Student: The target is a DUF1579 domain-containing protein from a Planctomycetota bacterium: MPTRLIKRFGDWLGTWRGTCEFSDGRAGLMQFRLTSVFNGEAIQVDTASYIPESGAPMTRGSGFFSLDRQGRVVNNIYADYLGFAVLVETPDDPEVLSLEGGLPGNMTLTVTMSVANDLMTLSSRVGEGYKSAPGRPRTYTQMKRVGPIQRPKGDAP

The starting design is a 64-residue minibinder: MKKFKYYVNYFKEDDDDEGEVKVYVKKFDDLEEAKKYKDELDEKIKNDPDSDGWVQLYVKEIKE

A model of the two together, with the target as the first chain:
């Protein structure tokens, strides 16, 4: 039987490629790779972005989705544009993964992710300190699943 | 008068370095040429059962 994490996010596994728009008007080409690890107890998330005009690398990130003891998603991530961050699921729409966590400088990062019809949509917002006011938009990313997905050999089930 | 540049971005998995991607970019001054090139790449990717490539057309407005 799949784990609770894989029951919820199994359709998210695979490689995703697309574009990211930053709030300052820049664009990036994006790739996400989501891989089941530790027998489905975590999903490894590897990210990379590239400059659209040249194809040169921009950013890289790596991290994990897992569940805490209350069944909430925890995303531990290191990215060369953010440093180390821990995001925790906030209660919201069950069709959407909403995550929140602190950044240096008394900043809060909010991330929303969803998958529908082989389209992954991710948006992020950044705000200061207490979240009584909504954060400012930071990124908007849309990616399509790349090719026919083959389950990696040796991966559960 | 507005001017644009067009970029066709082709993601290709590196055969020698698992998980690494190379992005190839071809620049155009003409939108229809860029679209035609993108369509040709899309067709090649669809016809290759081992391909996991991806192609994007990126449009940038040139100021000045």
């Amino acid at each position: 039987m799949p784990t609770r994490l894989i029951k919820r996010f199994g359709d998210w596994l695979g490689t995703w490629r697309g574009t990211c728009e930053f709030s300052d008007g820049r664009a990036g080409l994006m790739q996400f790779r989501l891989t089941s690890v530790f027998n489905g107890e975590a999903i490894q998330v590897d990210t990379a972005s590239y400059i659209p005009e040249s194809g040169a690398p921009m950013t890289r990130g790596s991290g994990f989705f897992s569940l805490d003891r209350q069944g909430r998603v925890v995303n531990n991530i290191y990215a060369d544009y953010l440093g180390f961050a821990v995001l925790v699921e906030t209660p919201d729409d069950p069709e959407v993964l909403s995550l929140e966590g602190g950044l240096p400088g008394n900043m809060t990062l909010t991330v929303t992710m969803s998958v529908a019809n082989d389209l992954m949509t991710l948006s992020s917002r950044v705000g200061e300190g207490y979240k009584s006011a909504p954060g400012r938009p930071r990124t908007y990313t849309q990616m399509k699943r790349v090719g026919p997905i083959q389950r990696p050999k040796g991966d559960a089930p | 008068m507005k001017k644009f540049k067009y970029y066709v971005n082709y993601f290709k998995e590196d055969d020698d370095d698992e998980g690494e991607v190379k992005v190839y970019v071809k620049k155009f001054d003409d939108l229809e040429e860029a679209k035609k090139y993108k369509d040709e790449l899309d067709e090649k990717i669809k016809n290759d059962p081992d391909s996991d490539g991806w192609v994007q057309l990126y449009v940038k407005e040139i100021k000045e």

Where do they meet?

Tutor: The binder's three strands face target strands carrying Arg17, Ala27, Leu29, Arg33 and Tyr50, and the target loop from Pro52 to Gly55. Every structure and binding outcome here is computed, not measured.

Student: Round one makes E13A and K27R. Binder Glu13 forms a salt bridge with target Arg33, while Lys27 has no steady contact. What happens to complex formation?

Tutor: It is predicted to be unaffected, so the parent sequence stays. Ala13 only grazes target Arg17, suggesting the bridge is dispensable.

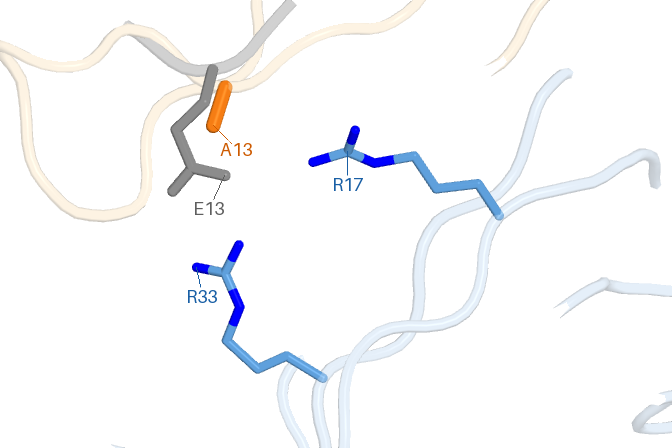
E13A near target Arg17 and Arg33, with the old side chain gray, the new orange and target residues blue. Only one of the repeated predictions is pictured each time, with dashes for its possible hydrogen bonds; the discussion ignores those that don't recur across predictions.

Student: Next are E20K and V21L. Binder Glu20 brushes target Arg60, and Val21 packs against target Tyr50. Is the effect on affinity positive, negative or null?

Tutor: Strongly negative in the prediction, with no reliable pose. Lysine might repel Arg60, or leucine might crowd Tyr50.

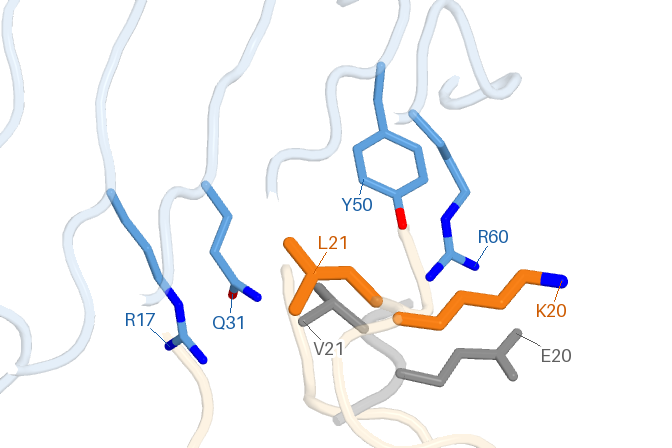
V21L and E20K near target Tyr50 and Arg60.

Student: Should I expect D52A with K60L to boost binding? Binder Asp52 pairs with target Arg17 by charge and a backbone hydrogen bond; binder Lys60 pairs with target Glu53.

Tutor: No, expect a steep decline. No convincing complex emerges, perhaps because salt bridges vanish at both ends of the site.

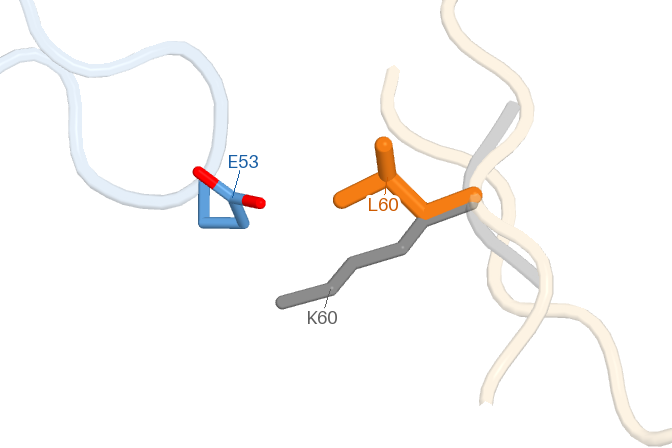
K60L beside target Glu53, with the variant laid onto the earlier design's pose.

Student: Is V25L with D52T a downgrade? Binder Val25 rests against target Glu53 and Ser54, and Asp52 holds target Arg17.

Tutor: Yes, a large predicted downgrade, without a dependable pose. Leucine may be too bulky, or branched threonine may suit the binder's loop poorly.

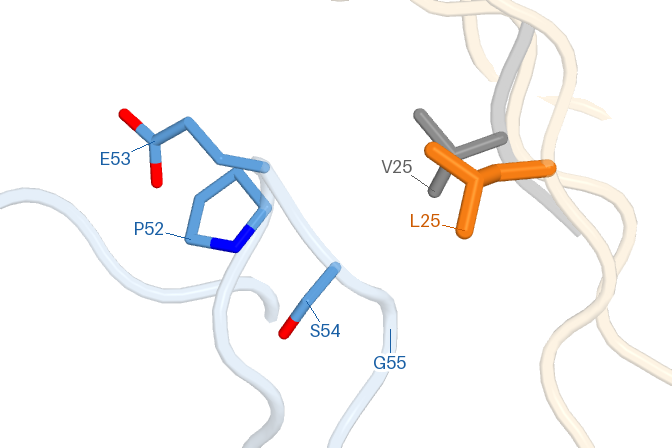
V25L beside target Pro52 through Gly55.

Student: How do Y7Q and D52K affect complex formation? Binder Tyr7 lies against target Glu53, and Asp52 against target Arg17.

Tutor: It is predicted to be strongly disfavoured, with the pose uncertain. Lysine could repel Arg17, though losing the tyrosine ring may also matter.

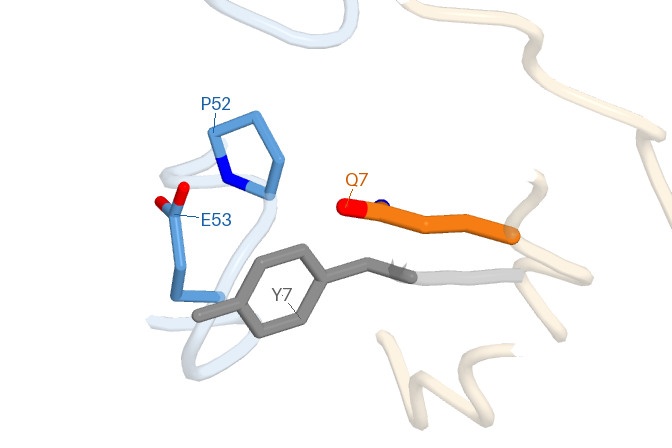
Y7Q near target Pro52 and Glu53.

Student: Round six makes E18P and W54S. Binder Glu18 has no lasting contact, while Trp54 covers target Arg17 and Gly18. Which way does affinity move?

Tutor: The predicted effect is positive, and this becomes the parent sequence. Binder Ser54 hydrogen-bonds to target Arg17 and touches Val146, while binder Gln56 gains a hydrogen bond to target Gly18's backbone. A small polar residue may allow a closer fit, although Pro18 could help by stiffening its loop.

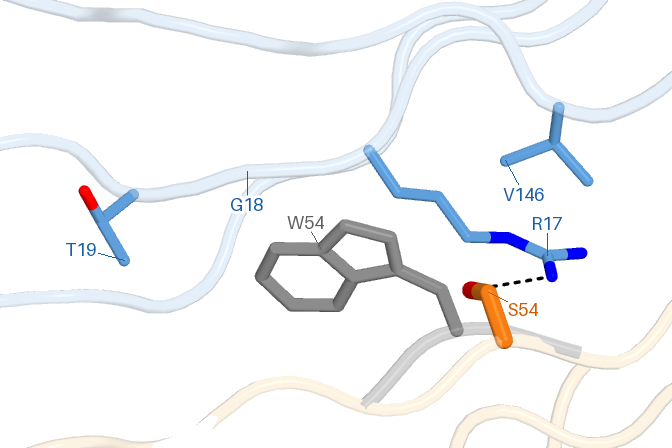
W54S among target Arg17, Gly18, Thr19 and Val146.

Student: In this parent, binder Glu20 forms a salt bridge with target Arg60, and Tyr58 packs against target Ala27 and Pro52. Should E20L with Y58E boost binding?

Tutor: No, expect a sharp decline. Leu20 touches Arg60 but cannot pair with its charge, and Glu58 hardly reaches the target. Losing the bridge or replacing a ring with a charge beside a nonpolar patch could each be costly.

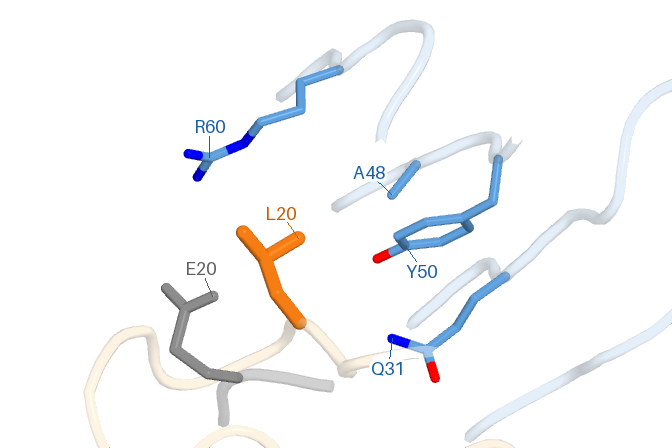
E20L near target Gln31, Tyr50 and Arg60.

Student: Is V25T with Y58F a downgrade? Binder Val25 contacts target Glu53 and Ser54; Tyr58 contacts target Ala27 and Pro52.

Tutor: No, a predicted upgrade, and both carry forward. Thr25 keeps valine's shape and packing while adding a hydrogen bond to target Gly55's backbone. Phe58 keeps the ring contacts, so tyrosine's hydroxyl seems unnecessary. Either mutation could supply the gain.

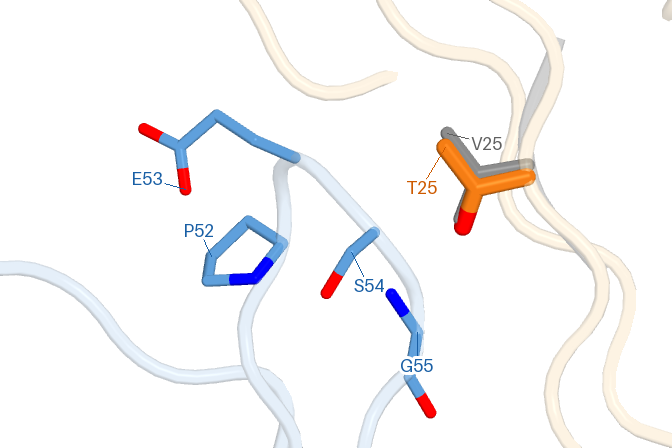
V25T beside target Pro52 through Gly55.

Student: Now N9D and S54L. Binder Asn9 touches target Leu29 and hydrogen-bonds to Pro52's backbone; binder Ser54 meets target Arg17 and Val146. What of complex formation?

Tutor: It is predicted to be heavily disfavoured. Both new residues still pack, but lose their hydrogen bonds. Aspartate cannot donate to a backbone carbonyl, and leucine lacks serine's hydroxyl, which plausibly explains the drop.

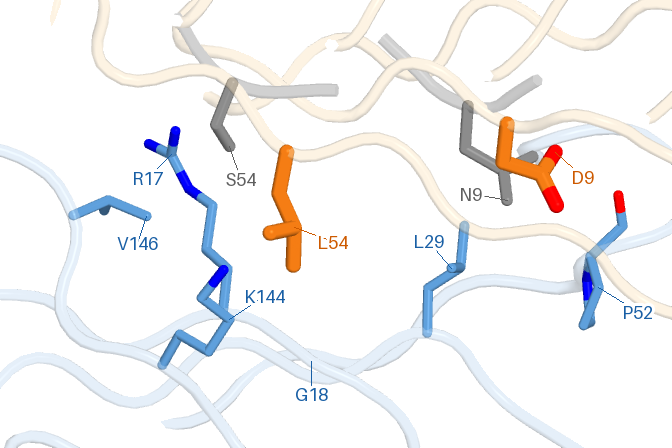
S54L and N9D near target Arg17, Leu29, Pro52 and Val146.

Student: What is the effect of G53N with Q56I on affinity? Binder Gly53 skims target Arg17 and Val146, and Gln56 hydrogen-bonds to target Gly18's backbone.

Tutor: Positive by prediction, giving a new parent sequence. Ile56 trades that bond for packing against target Arg17, Gly18 and Leu29, and binder Asp52 takes over target Arg33 from Glu13. Asn53 makes little contact, so nonpolar packing is the likelier cause, though it isn't isolated.

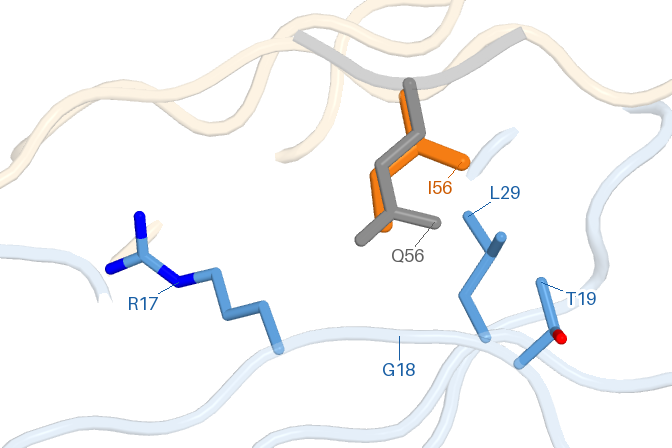
Q56I among target Arg17, Gly18, Thr19 and Leu29.

Student: Should K26T with I45V boost binding? Neither binder residue steadily touches the target.

Tutor: No, expect essentially no change. Thr26 and the helix's Val45 also stay clear of it.

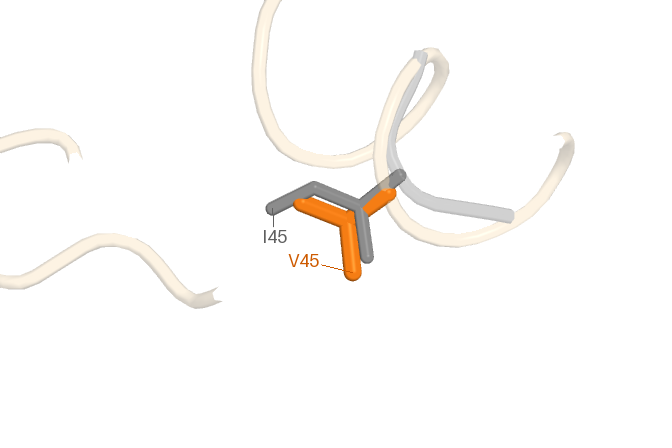
I45V, with no target residue close enough to draw.

Student: Is K26T with K27E a downgrade? Both binder lysines lack steady target contacts.

Tutor: No, a predicted lateral move. Their replacements make none either, so charge here seems unimportant.

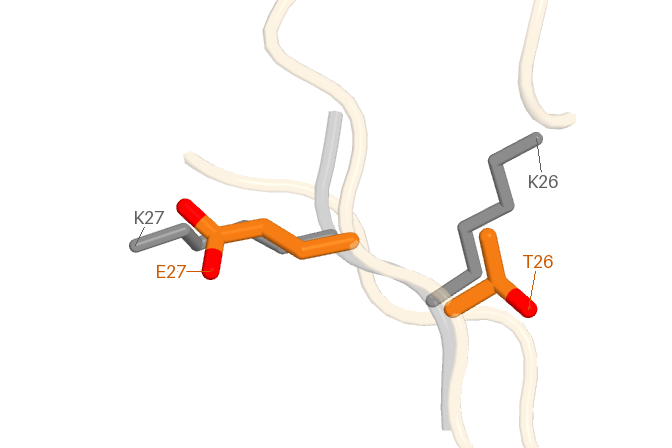
K26T and K27E, with no target residue close enough to draw.

Student: Round thirteen makes N9Y and P49D. Binder Asn9 meets target Leu29 and Pro52's backbone, while Pro49 grazes target Pro148. How does complex formation respond?

Tutor: It is predicted to be strongly disfavoured. Tyr9 packs against Leu29 and Pro52 without the hydrogen bond, binder Thr25 loses target Ser54, and Asp49 makes no steady contact. Both replacements for Asn9 lose that bond, suggesting it matters, though neither comes alone.

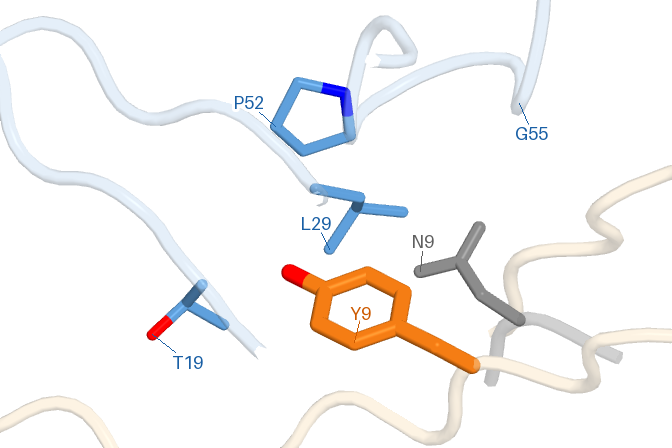
N9Y near target Thr19, Leu29, Pro52 and Gly55.

Student: What do N47K and D52N do to affinity? Binder Asn47 is off the interface; Asp52 bridges target Arg17 and Arg33.

Tutor: The predicted effect is null, so the parent stays. Asn52 loses the salt bridges but keeps the backbone hydrogen bond to Arg17 and touches target Val146. Apparently this parent can spare the charge.

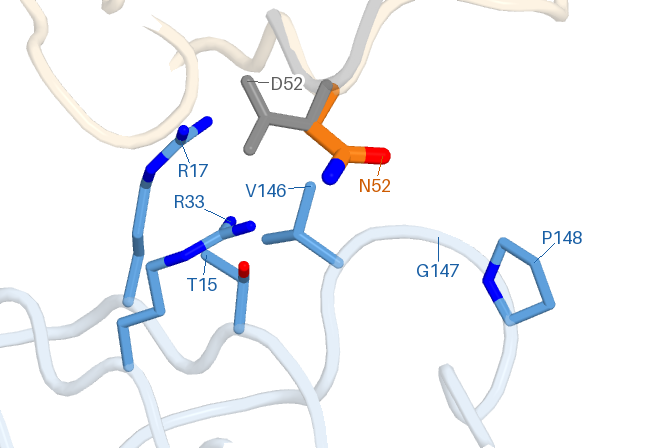
D52N near target Arg17, Arg33 and Val146.

Student: Should D52N boost binding alongside K26T? Binder Asp52 holds those arginines, and Lys26 has no steady partner.

Tutor: No, expect no real change. The backbone bond survives, and binder Val21 gains packing against target Gln31 and Tyr50, which may compensate.

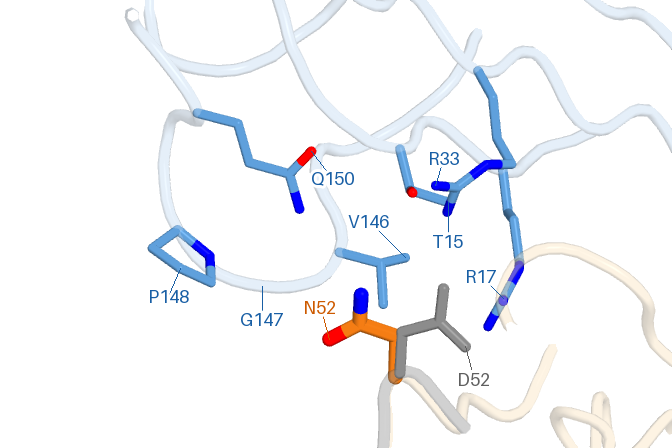
D52N beside target Thr15, Arg17 and Arg33.

Student: Is D52N a downgrade with E64Q? That pairs the arginine-binding position with the binder's last residue, which is clear of the target.

Tutor: No, the prediction is essentially a lateral move. Gln64 stays clear, and Asn52 again meets target Arg17 and Val146.

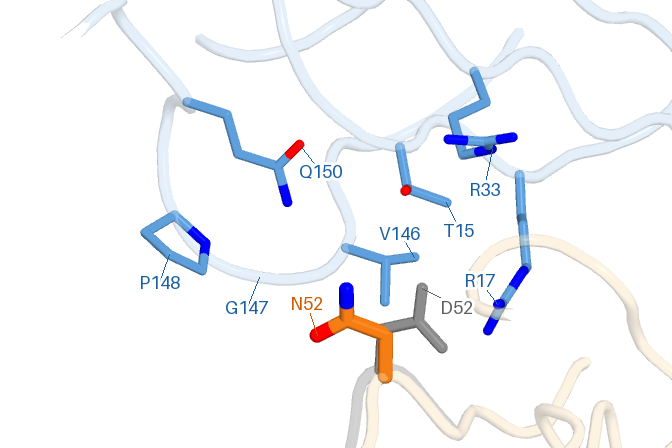
D52N near target Arg17, Val146 and Gln150.

Student: What about complex formation with D39A and D52N? Binder Asp39 is in the helix, without steady contact, while Asp52 pairs with the arginines.

Tutor: It is predicted to be unaffected. Asn52 keeps its backbone bond without packing against target Val146, so that packing looks optional.

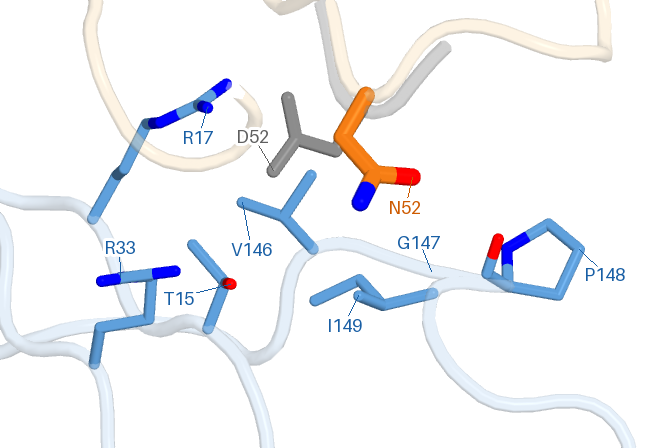
D52N near target Arg17, Arg33 and Ile149.

Student: And affinity with K27E and D52N? Binder Lys27 has no steady partner, unlike arginine-bound Asp52.

Tutor: Null in the prediction. Asn52 retains the bond to target Arg17. Asparagine's resemblance to aspartate may preserve the loop where alanine, threonine and lysine do not, though those come with other interface mutations and an earlier parent.

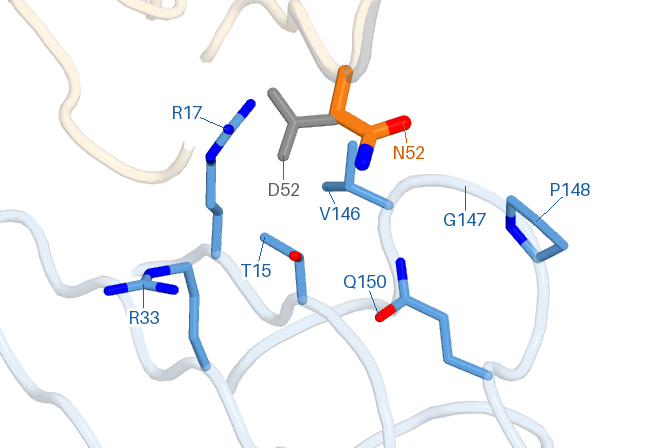
D52N beside target Arg17, Arg33 and Pro148.

Student: Should D50E with F58G boost binding? Binder Asp50 brushes target Pro148 and Arg151, and Phe58 packs against target Ala27 and Pro52.

Tutor: No, expect a decline. Neither replacement makes steady contact, and binder Ile56 loses target Arg17. Removing the ring probably leaves the nonpolar patch uncovered, and glycine may loosen the strand.

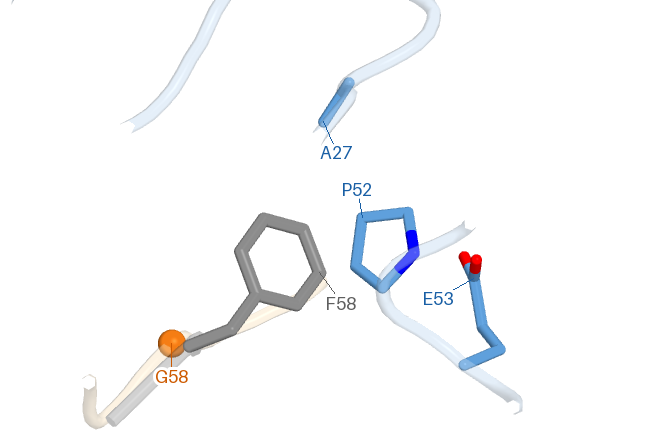
F58G near target Ala27, Pro52 and Glu53.

Student: Which design is best overall?

Tutor: The one from round ten, carrying E18P, V25T, G53N, W54S, Q56I and Y58F. It is predicted to bind far better than the start, with a confidently modelled interface: MKKFKYYVNYFKEDDDDPGEVKVYTKKFDDLEEAKKYKDELDEKIKNDPDSDNSVILFVKEIKE

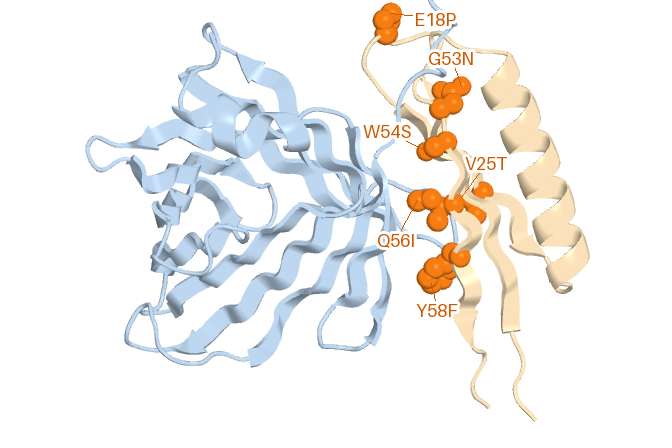
The final complex, with the target pale blue, the binder pale orange and side chains differing from the start as orange spheres.

Student: What does this target want from a binder?

Tutor: The predictions favour a nonpolar centre: binder Phe11 and Ile56 over target Leu29 and Arg17, Val23 against target Tyr50, and a ring at binder position 58 over target Ala27 and Pro52.

Around it they favour compact hydrogen-bonding residues: binder Asn9 and Thr25 for the target loop's backbone, and binder Ser54 with Asp52 or Asn52 for target Arg17. The best design also keeps binder Glu20 paired with target Arg60, and Tyr7 and Lys60 against target Glu53.

The predictions disfavour variants that remove the ring at binder position 58, replace Asn9 or Glu20, put leucine at 25 or 54, or stray from aspartate and asparagine at 52. Since mutations come in pairs, each individual preference remains an inference.